# A minibinder for a DUF5839 family protein

A surface that mixes tyrosines and aliphatic side chains with acidic and basic residues poses a double problem: a binder has to cover the nonpolar patches without burying an unpaired charge or pressing like charges together. The surface here belongs to a DUF5839 family protein from Enterocloster clostridioformis, possibly a single domain of it.

Target sequence: MERARRFYEKYGVYKREIVIDEHGVLMDGYTTYLLMYEQGKDMVPVRRIRRQGIIAVFNEGGKPYQWEIPLKLIDKIALGDRVVVETFYGPQRVTVKEIIPLTKRTGRKVRRIEEKPN

Starting binder, 86 residues: MAFVVDDVEFDDELGHVVTLRDANGDRVVRVVLRLSISGVKRVGDTEYVPLNLRIDADPKDAAEARAAFEALIAALDDDDDDDDDD

Structure prediction before any mutation:
Amino acid sequence: MERARRFYEKYGVYKREIVIDEHGVLMDGYTTYLLMYEQGKDMVPVRRIRRQGIIAVFNEGGKPYQWEIPLKLIDKIALGDRVVVETFYGPQRVTVKEIIPLTKRTGRKVRRIEEKPN
Amino acid sequence: MAFVVDDVEFDDELGHVVTLRDANGDRVVRVVLRLSISGVKRVGDTEYVPLNLRIDADPKDAAEARAAFEALIAALDDDDDDDDDD
């Protein structure tokens, strides 16, 4: 919080934008929100996103499973990408088969996109 | 006035729900991170929403609400420590 306040005081702009989903759930920009609250603002600028997920397989021909795409990876994942996902047994690699809108949280998320060779 | 994060949950309808206790464990505050979208206003390419803090517990005042919110930021992978671009 103190870093975000100093950043605003130094540069006259907020370090992060406020991001909400389609239901108004705060997804990012928590310190920016708090600064604007302290400043007594009535209305705050936001970026609205839709929550998205992937359908992916561990192995070709395997059973598909679902993971949520975190904010930082929205619009960065393509069909056929290999991505690292959360599992009960730790991070694992999967191949993206579909990108779908999510209507509810799945609880487990994509961690990162695995860099493509070459 | 100091709060300790007791639990962090994600609820499909409410979003992040954080349970906080004071230092003595005598007081429990729940904070829900959700903004109202009923008053969305668009100015150019930028959308604005009313600034509403939704708290499902009874904080005593604004200072208590702020302390709860700061404890929440510390418990979430917060935007004060944004080193993703390092």

Nothing here is measured in a lab: the structures are computed, as is the effect of each mutation. Every mutant is made from the working design, the best binder up to that point, and is compared with it. The starting binder has no reliable placement on the target.

## The binder's fifth strand

The double mutant L51I, D80E ranks higher than the start and becomes the working design. The binder now settles into a defined position. Its Ile51, in strand 5, lies against the target's Tyr33, Met36, Tyr37, Lys41, Asp42 and Val44, with backbone hydrogen bonds to Tyr33 and Asp42. Its Glu80, in the helix, forms a salt bridge with target Arg16 but sits near the like charge of Asp28. This mutant alone cannot apportion the credit.

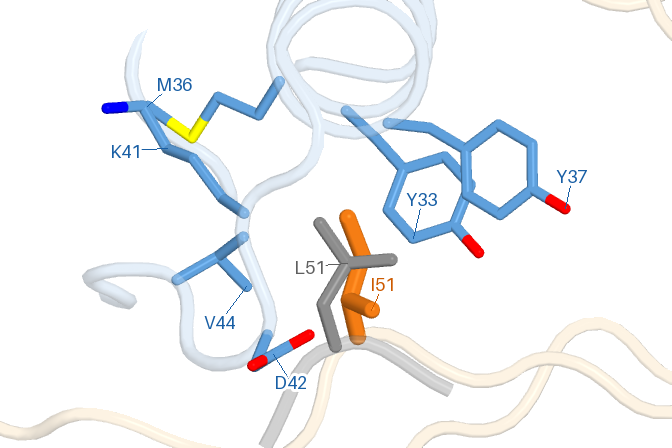
L51I beside target Tyr33, Met36, Tyr37, Lys41, Asp42 and Val44, with the old side chain gray, the new one orange and target residues blue. These views use one predicted model apiece and draw its polar contacts as dashes; the description keeps to bonds found in a majority of the models.

Y48V is disfavored by the calculation. Binder Tyr48, also in strand 5, rests on the target's Met43, Val44 and Pro45, and with valine there the complex loses its defined arrangement. Valine suits a strand, but is probably too short to cover this stretch as the ring does.

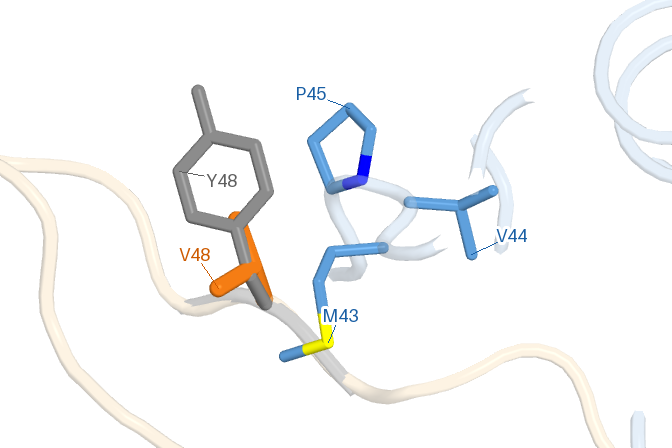
Y48V with target Met43, Val44 and Pro45.

The reversion I51L reduces predicted binding. The isoleucine's contacts around target Tyr33, Tyr37 and Val44 give way to an uncertain placement, even though the binder keeps Glu80, so the earlier gain depends on Ile51. Since leucine and isoleucine are isomers, shape is the likely reason: branching at the beta carbon favors an extended backbone and may fit this patch more closely.

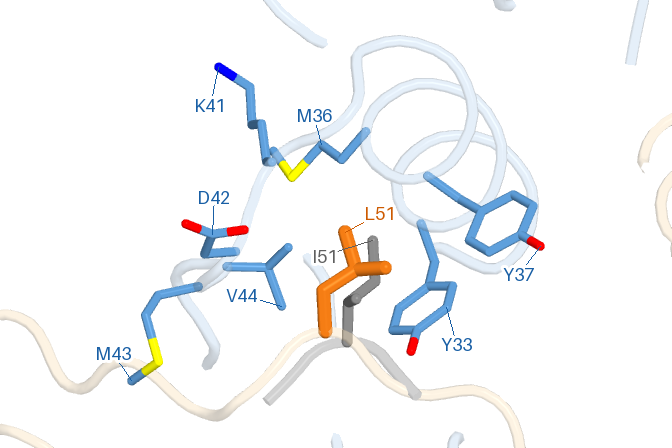
I51L with target Tyr33, Met36, Tyr37 and Lys41 through Val44.

With Y48G, the mutant ranks far lower. No side chain remains to cover target Met43 through Pro45, and again no dependable pose emerges. Glycine also loosens a strand, which may explain why it costs more than valine.

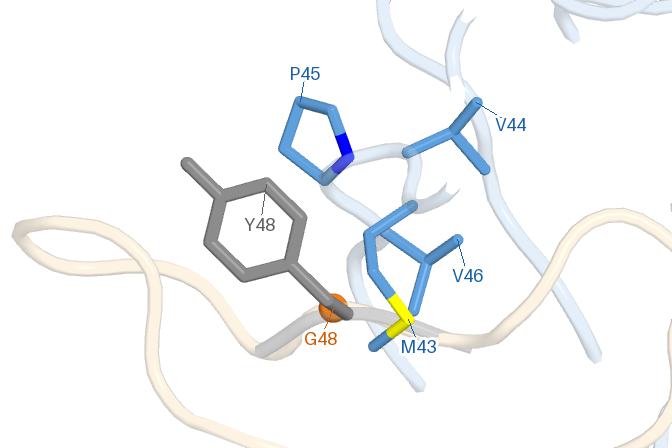
Y48G with target Met43, Val44, Pro45 and Val46.

## The helix and the neighboring sheet

A74E improves the modelled interface and is carried forward. Ala74, in the binder's helix, has no lasting contact with the target, whereas the longer, polar glutamate reaches the backbone of target Met1 and hydrogen-bonds to it. The sheet adjusts too. Binder His16 gains contact with target Tyr30, while binder Leu33 and Arg34 give up backbone-directed bonds and packing around target His23, Gly24 and Leu26 and engage Tyr33. The benefit may therefore extend beyond the new bond.

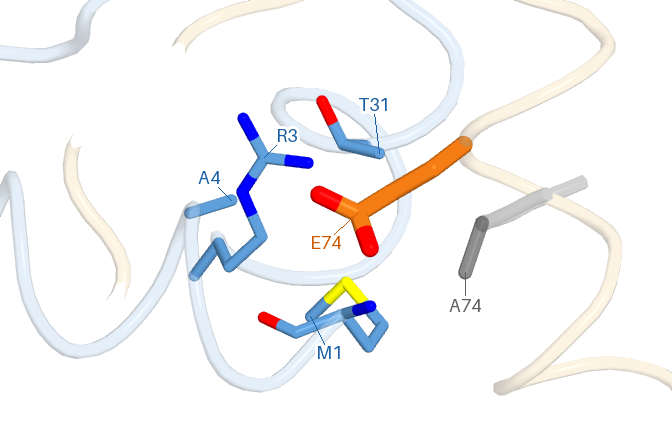
A74E with target Met1, Arg3, Ala4 and Thr31.

Predicted affinity decreases when L53R and D82L are made together. Binder Leu53, in strand 5, lies on target Tyr33 and Tyr37. Arginine keeps Tyr37 and bonds to the backbone of Tyr37, Gly40 and Lys41, but leaves Tyr33. In the binder's tail, Asp82 grazes target Arg3, and leucine merely grazes Pro70 and Lys72 instead. Salt bridges appear elsewhere, while the backbone bond from binder Arg34 to target Tyr33 disappears. Poorer coverage of Tyr33 is a plausible cause, though neither mutation is tested alone.

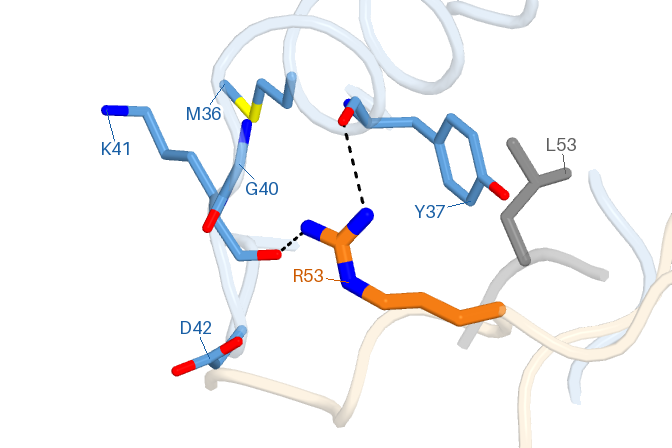
L53R with target Met36, Tyr37, Gly40, Lys41 and Asp42, the old binder laid onto the new pose.

L35F ranks lower than the working design. Leu35, in the binder's third strand, nestles among target Ile20, Leu26 and Tyr33, and phenylalanine retains only Leu26. Binder Arg34 also loses its backbone bond to Tyr33, suggesting that the rigid ring displaces the strand.

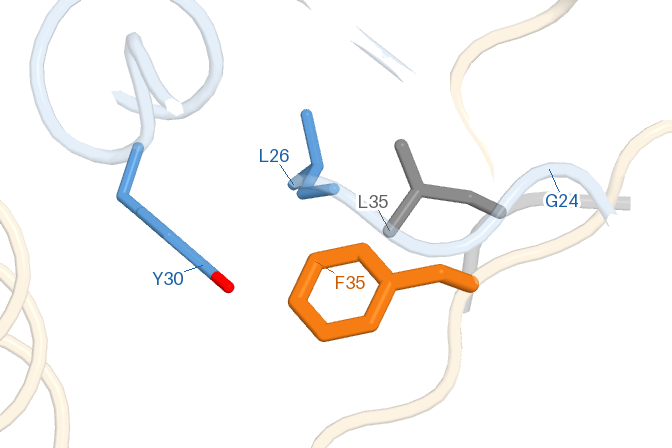
L35F with target Gly24, Leu26 and Tyr30, the old binder laid onto the new pose.

The calculation favors E80N, which joins the working design. By this stage binder Glu80 only brushes target Arg16. Asparagine lies against target Asp28 and hydrogen-bonds both to it and to the backbone of Met27, and binder Glu74 gains a salt bridge with target Arg3. A neutral amide can donate hydrogen bonds where a carboxylate would be repelled, which probably suits this acidic spot.

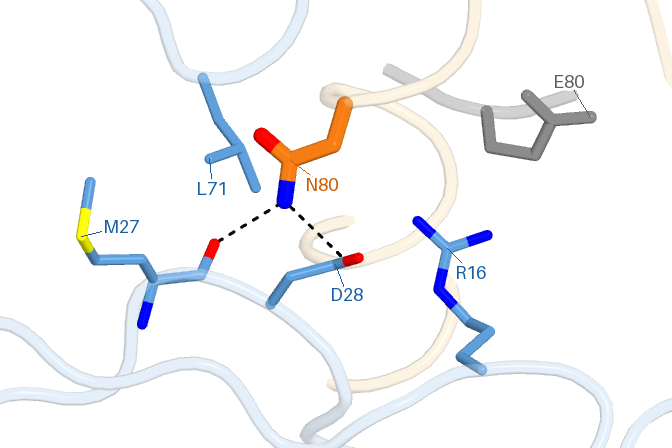
E80N with target Arg16, Met27, Asp28 and Leu71, the old binder laid onto the new pose.

When L35F is made in this new background, the modelled interface deteriorates sharply. This time the ring keeps the leucine's partners, target Ile20, Leu26 and Tyr33, and adds Gly24, so lost contact at position 35 cannot explain both results. What recurs is the broken backbone bond between binder Arg34 and target Tyr33. Binder Phe69 also leaves target Leu34, which binder Glu70 now touches. The ring seems to fit only at its neighbors' expense.

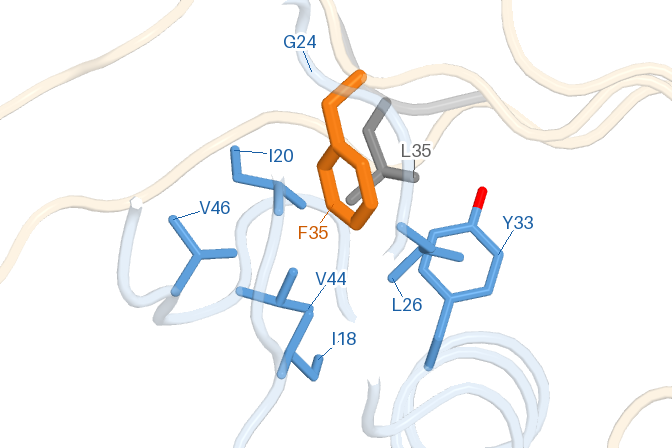
L35F with target Ile18, Ile20, Gly24, Leu26, Tyr33, Val44 and Val46.

Predicted binding is reduced by the reversion E74A. Binder Glu74 bonds to the backbone of target Met1 and pairs with Arg3, whereas alanine only skims Met1 and Thr31. Hydrogen bonds also vanish from binder His16 to target Leu26 and from binder Asn80 to target Met27 and Asp28. The glutamate appears to help position the whole helix.

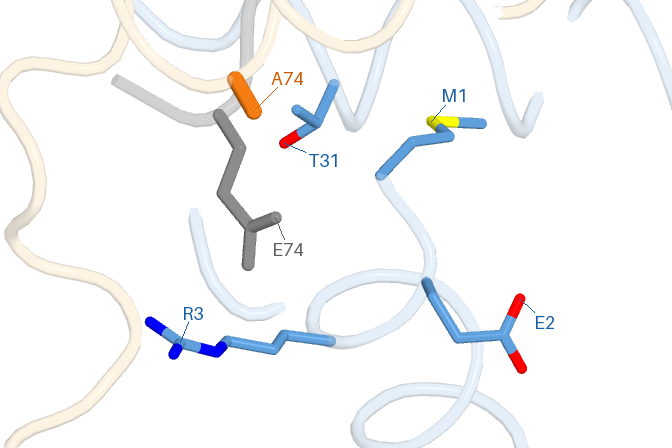
E74A with target Met1, Glu2, Arg3 and Thr31.

H16V increases predicted affinity and is kept. Binder His16, in strand 2, bonds to the backbone of target Leu26 and rests on Tyr30, while valine makes only glancing contact with Val25, Leu26 and Tyr30. These direct contacts do not explain the gain. The smaller, strand-favoring residue may make room for its neighbors: binder Phe10 now reaches target Tyr30, and binder Asp12 meets target His23, although it also nears the like charge of Asp21.

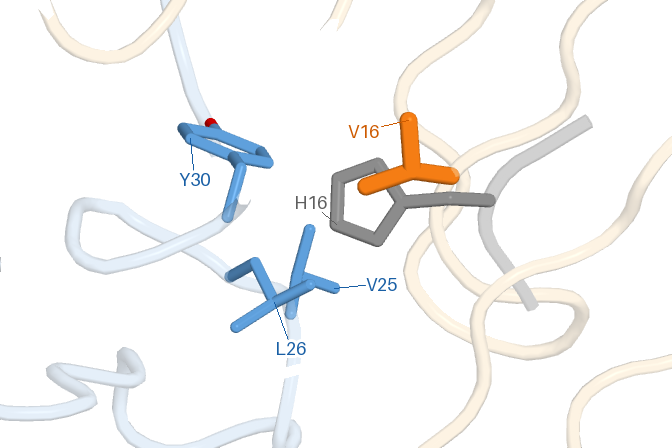
H16V with target Val25, Leu26 and Tyr30.

Restoring glutamate with N80E is disfavored by the calculation. The asparagine's hydrogen bonds to target Met27 and Asp28 are replaced by contact with Tyr30 and a negative charge close to Asp28. Binder Asp77 also loses its salt bridge with target Arg16. This supports the inference that position 80 does better with a neutral hydrogen-bond donor than with an acid.

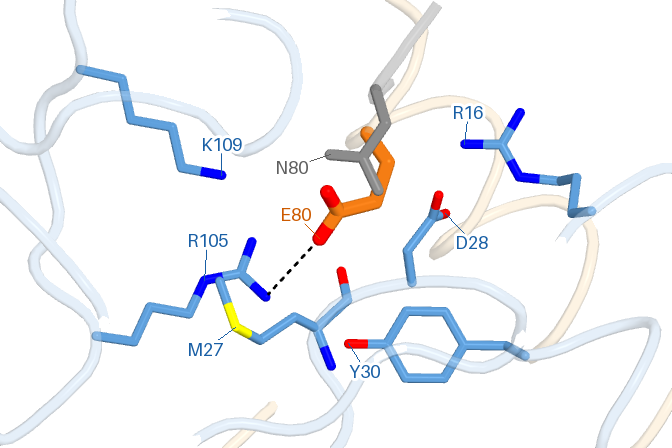
N80E with target Arg16, Met27, Asp28, Tyr30, Arg105 and Lys109.

## The acidic tail, helix and third strand

D86N leaves predicted binding essentially unchanged and is not kept. The binder's last residue has no persistent partner as aspartate and only brushes target Arg112 as asparagine, so its charge seems to matter little.

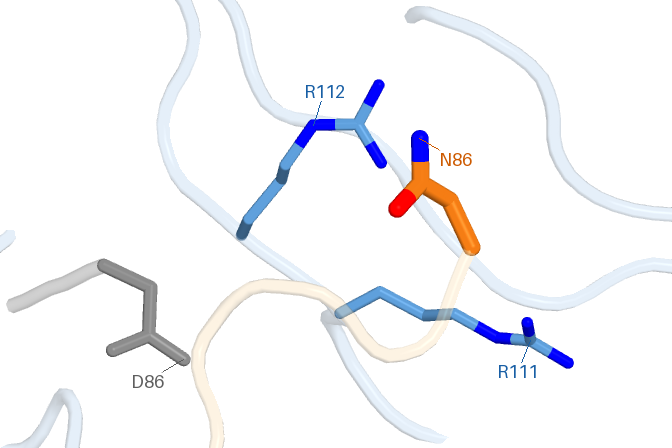
D86N with target Arg111 and Arg112, the old binder laid onto the new pose.

After E70D, predicted affinity decreases steeply. Glu70, in the binder's helix, touches target Met1 and forms a salt bridge with Arg5, despite the nearby Glu38. Aspartate, one methylene shorter, loses both favorable contacts yet stays near Glu38, apparently keeping the repulsion without the compensation. Across the interface, binder Phe10 leaves target Val25 and binder Asp12 moves from target His23 to Lys104.

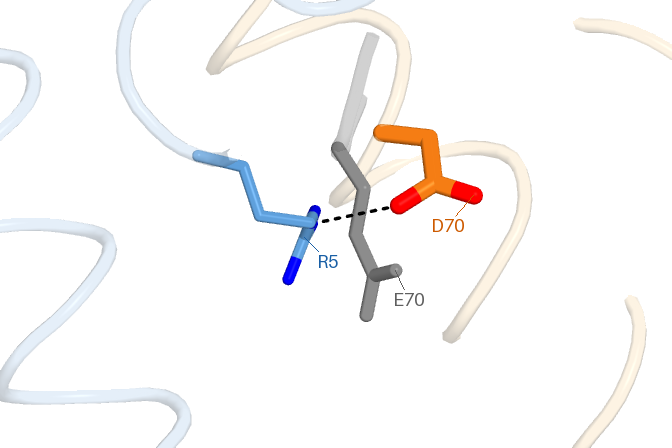
E70D with target Arg5, the old binder laid onto the new pose.

R34F ranks about level with the working design, which stays as it is. This position in the binder's third strand hydrogen-bonds to target Tyr33 through its backbone, and phenylalanine does so just as arginine does.

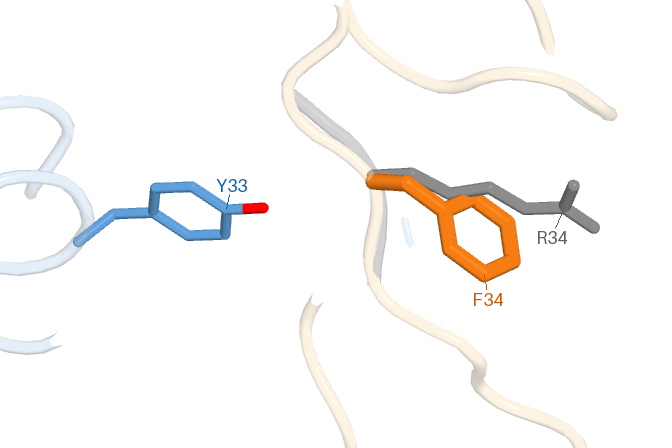
R34F with target Tyr33.

R34Q makes no appreciable difference to the modelled interface and is not adopted. The same backbone bond to target Tyr33 persists. With charged, aromatic and neutral polar residues faring alike, the binder's main chain appears to be what counts here.

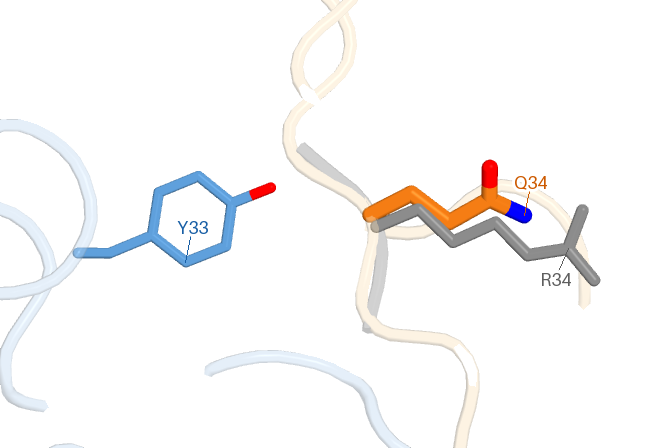
R34Q with target Tyr33.

For D82Q, predicted binding is about the same, and the aspartate stays. Binder Asp82 now forms a salt bridge with target Lys72, which glutamine exchanges for a backbone hydrogen bond to that residue, while binder Ile37 loses contact with target Arg48. A salt bridge on a loop at the rim is probably worth little.

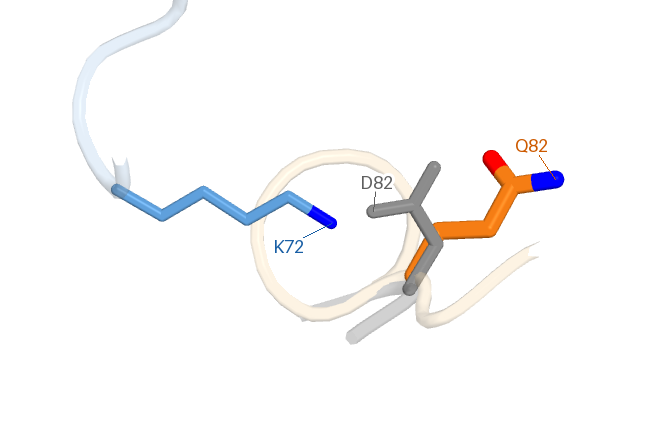
D82Q with target Lys72.

## The whole interface

The best design carries H16V, L51I, A74E and D80N. It ranks far higher than the start, and its interface is predicted with confidence.

Final sequence: MAFVVDDVEFDDELGVVVTLRDANGDRVVRVVLRLSISGVKRVGDTEYVPINLRIDADPKDAAEARAAFEALIEALDDDNDDDDDD

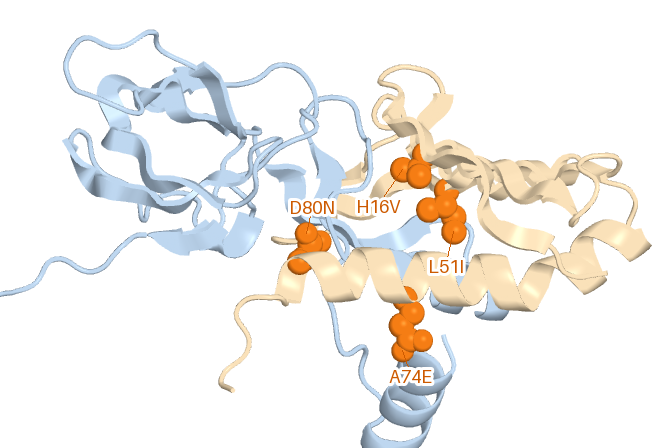
The final complex, with the target pale blue, the binder pale orange and side chains that differ from the start as orange spheres.

The predictions favor a binder strand that pairs with the backbone of target Asp42, Val44 and Val46. It needs a large side chain such as Tyr48 over target Met43 through Pro45, and the beta-branched Ile51 against target Tyr33 and Tyr37. Leucine at binder position 35 suits the patch formed by target Ile20, Leu26 and Tyr33, and leucine at 53 may help cover the tyrosines. At position 16, valine is preferred to histidine, perhaps because it lets binder Phe10 reach target Tyr30.

Along the helix, where binder Asp77 meets target Arg16 and Gly29 through Thr31, the predictions favor glutamates at 70 and 74 that reach target Arg5 and Arg3, and a neutral asparagine at 80 beside target Asp28. Binder positions 34, 82 and 86 tolerate the single substitutions tried. The changes to avoid are a small residue at 48, leucine at 51, phenylalanine at 35, a shortened side chain at 70 or 74, and a negative charge at 80.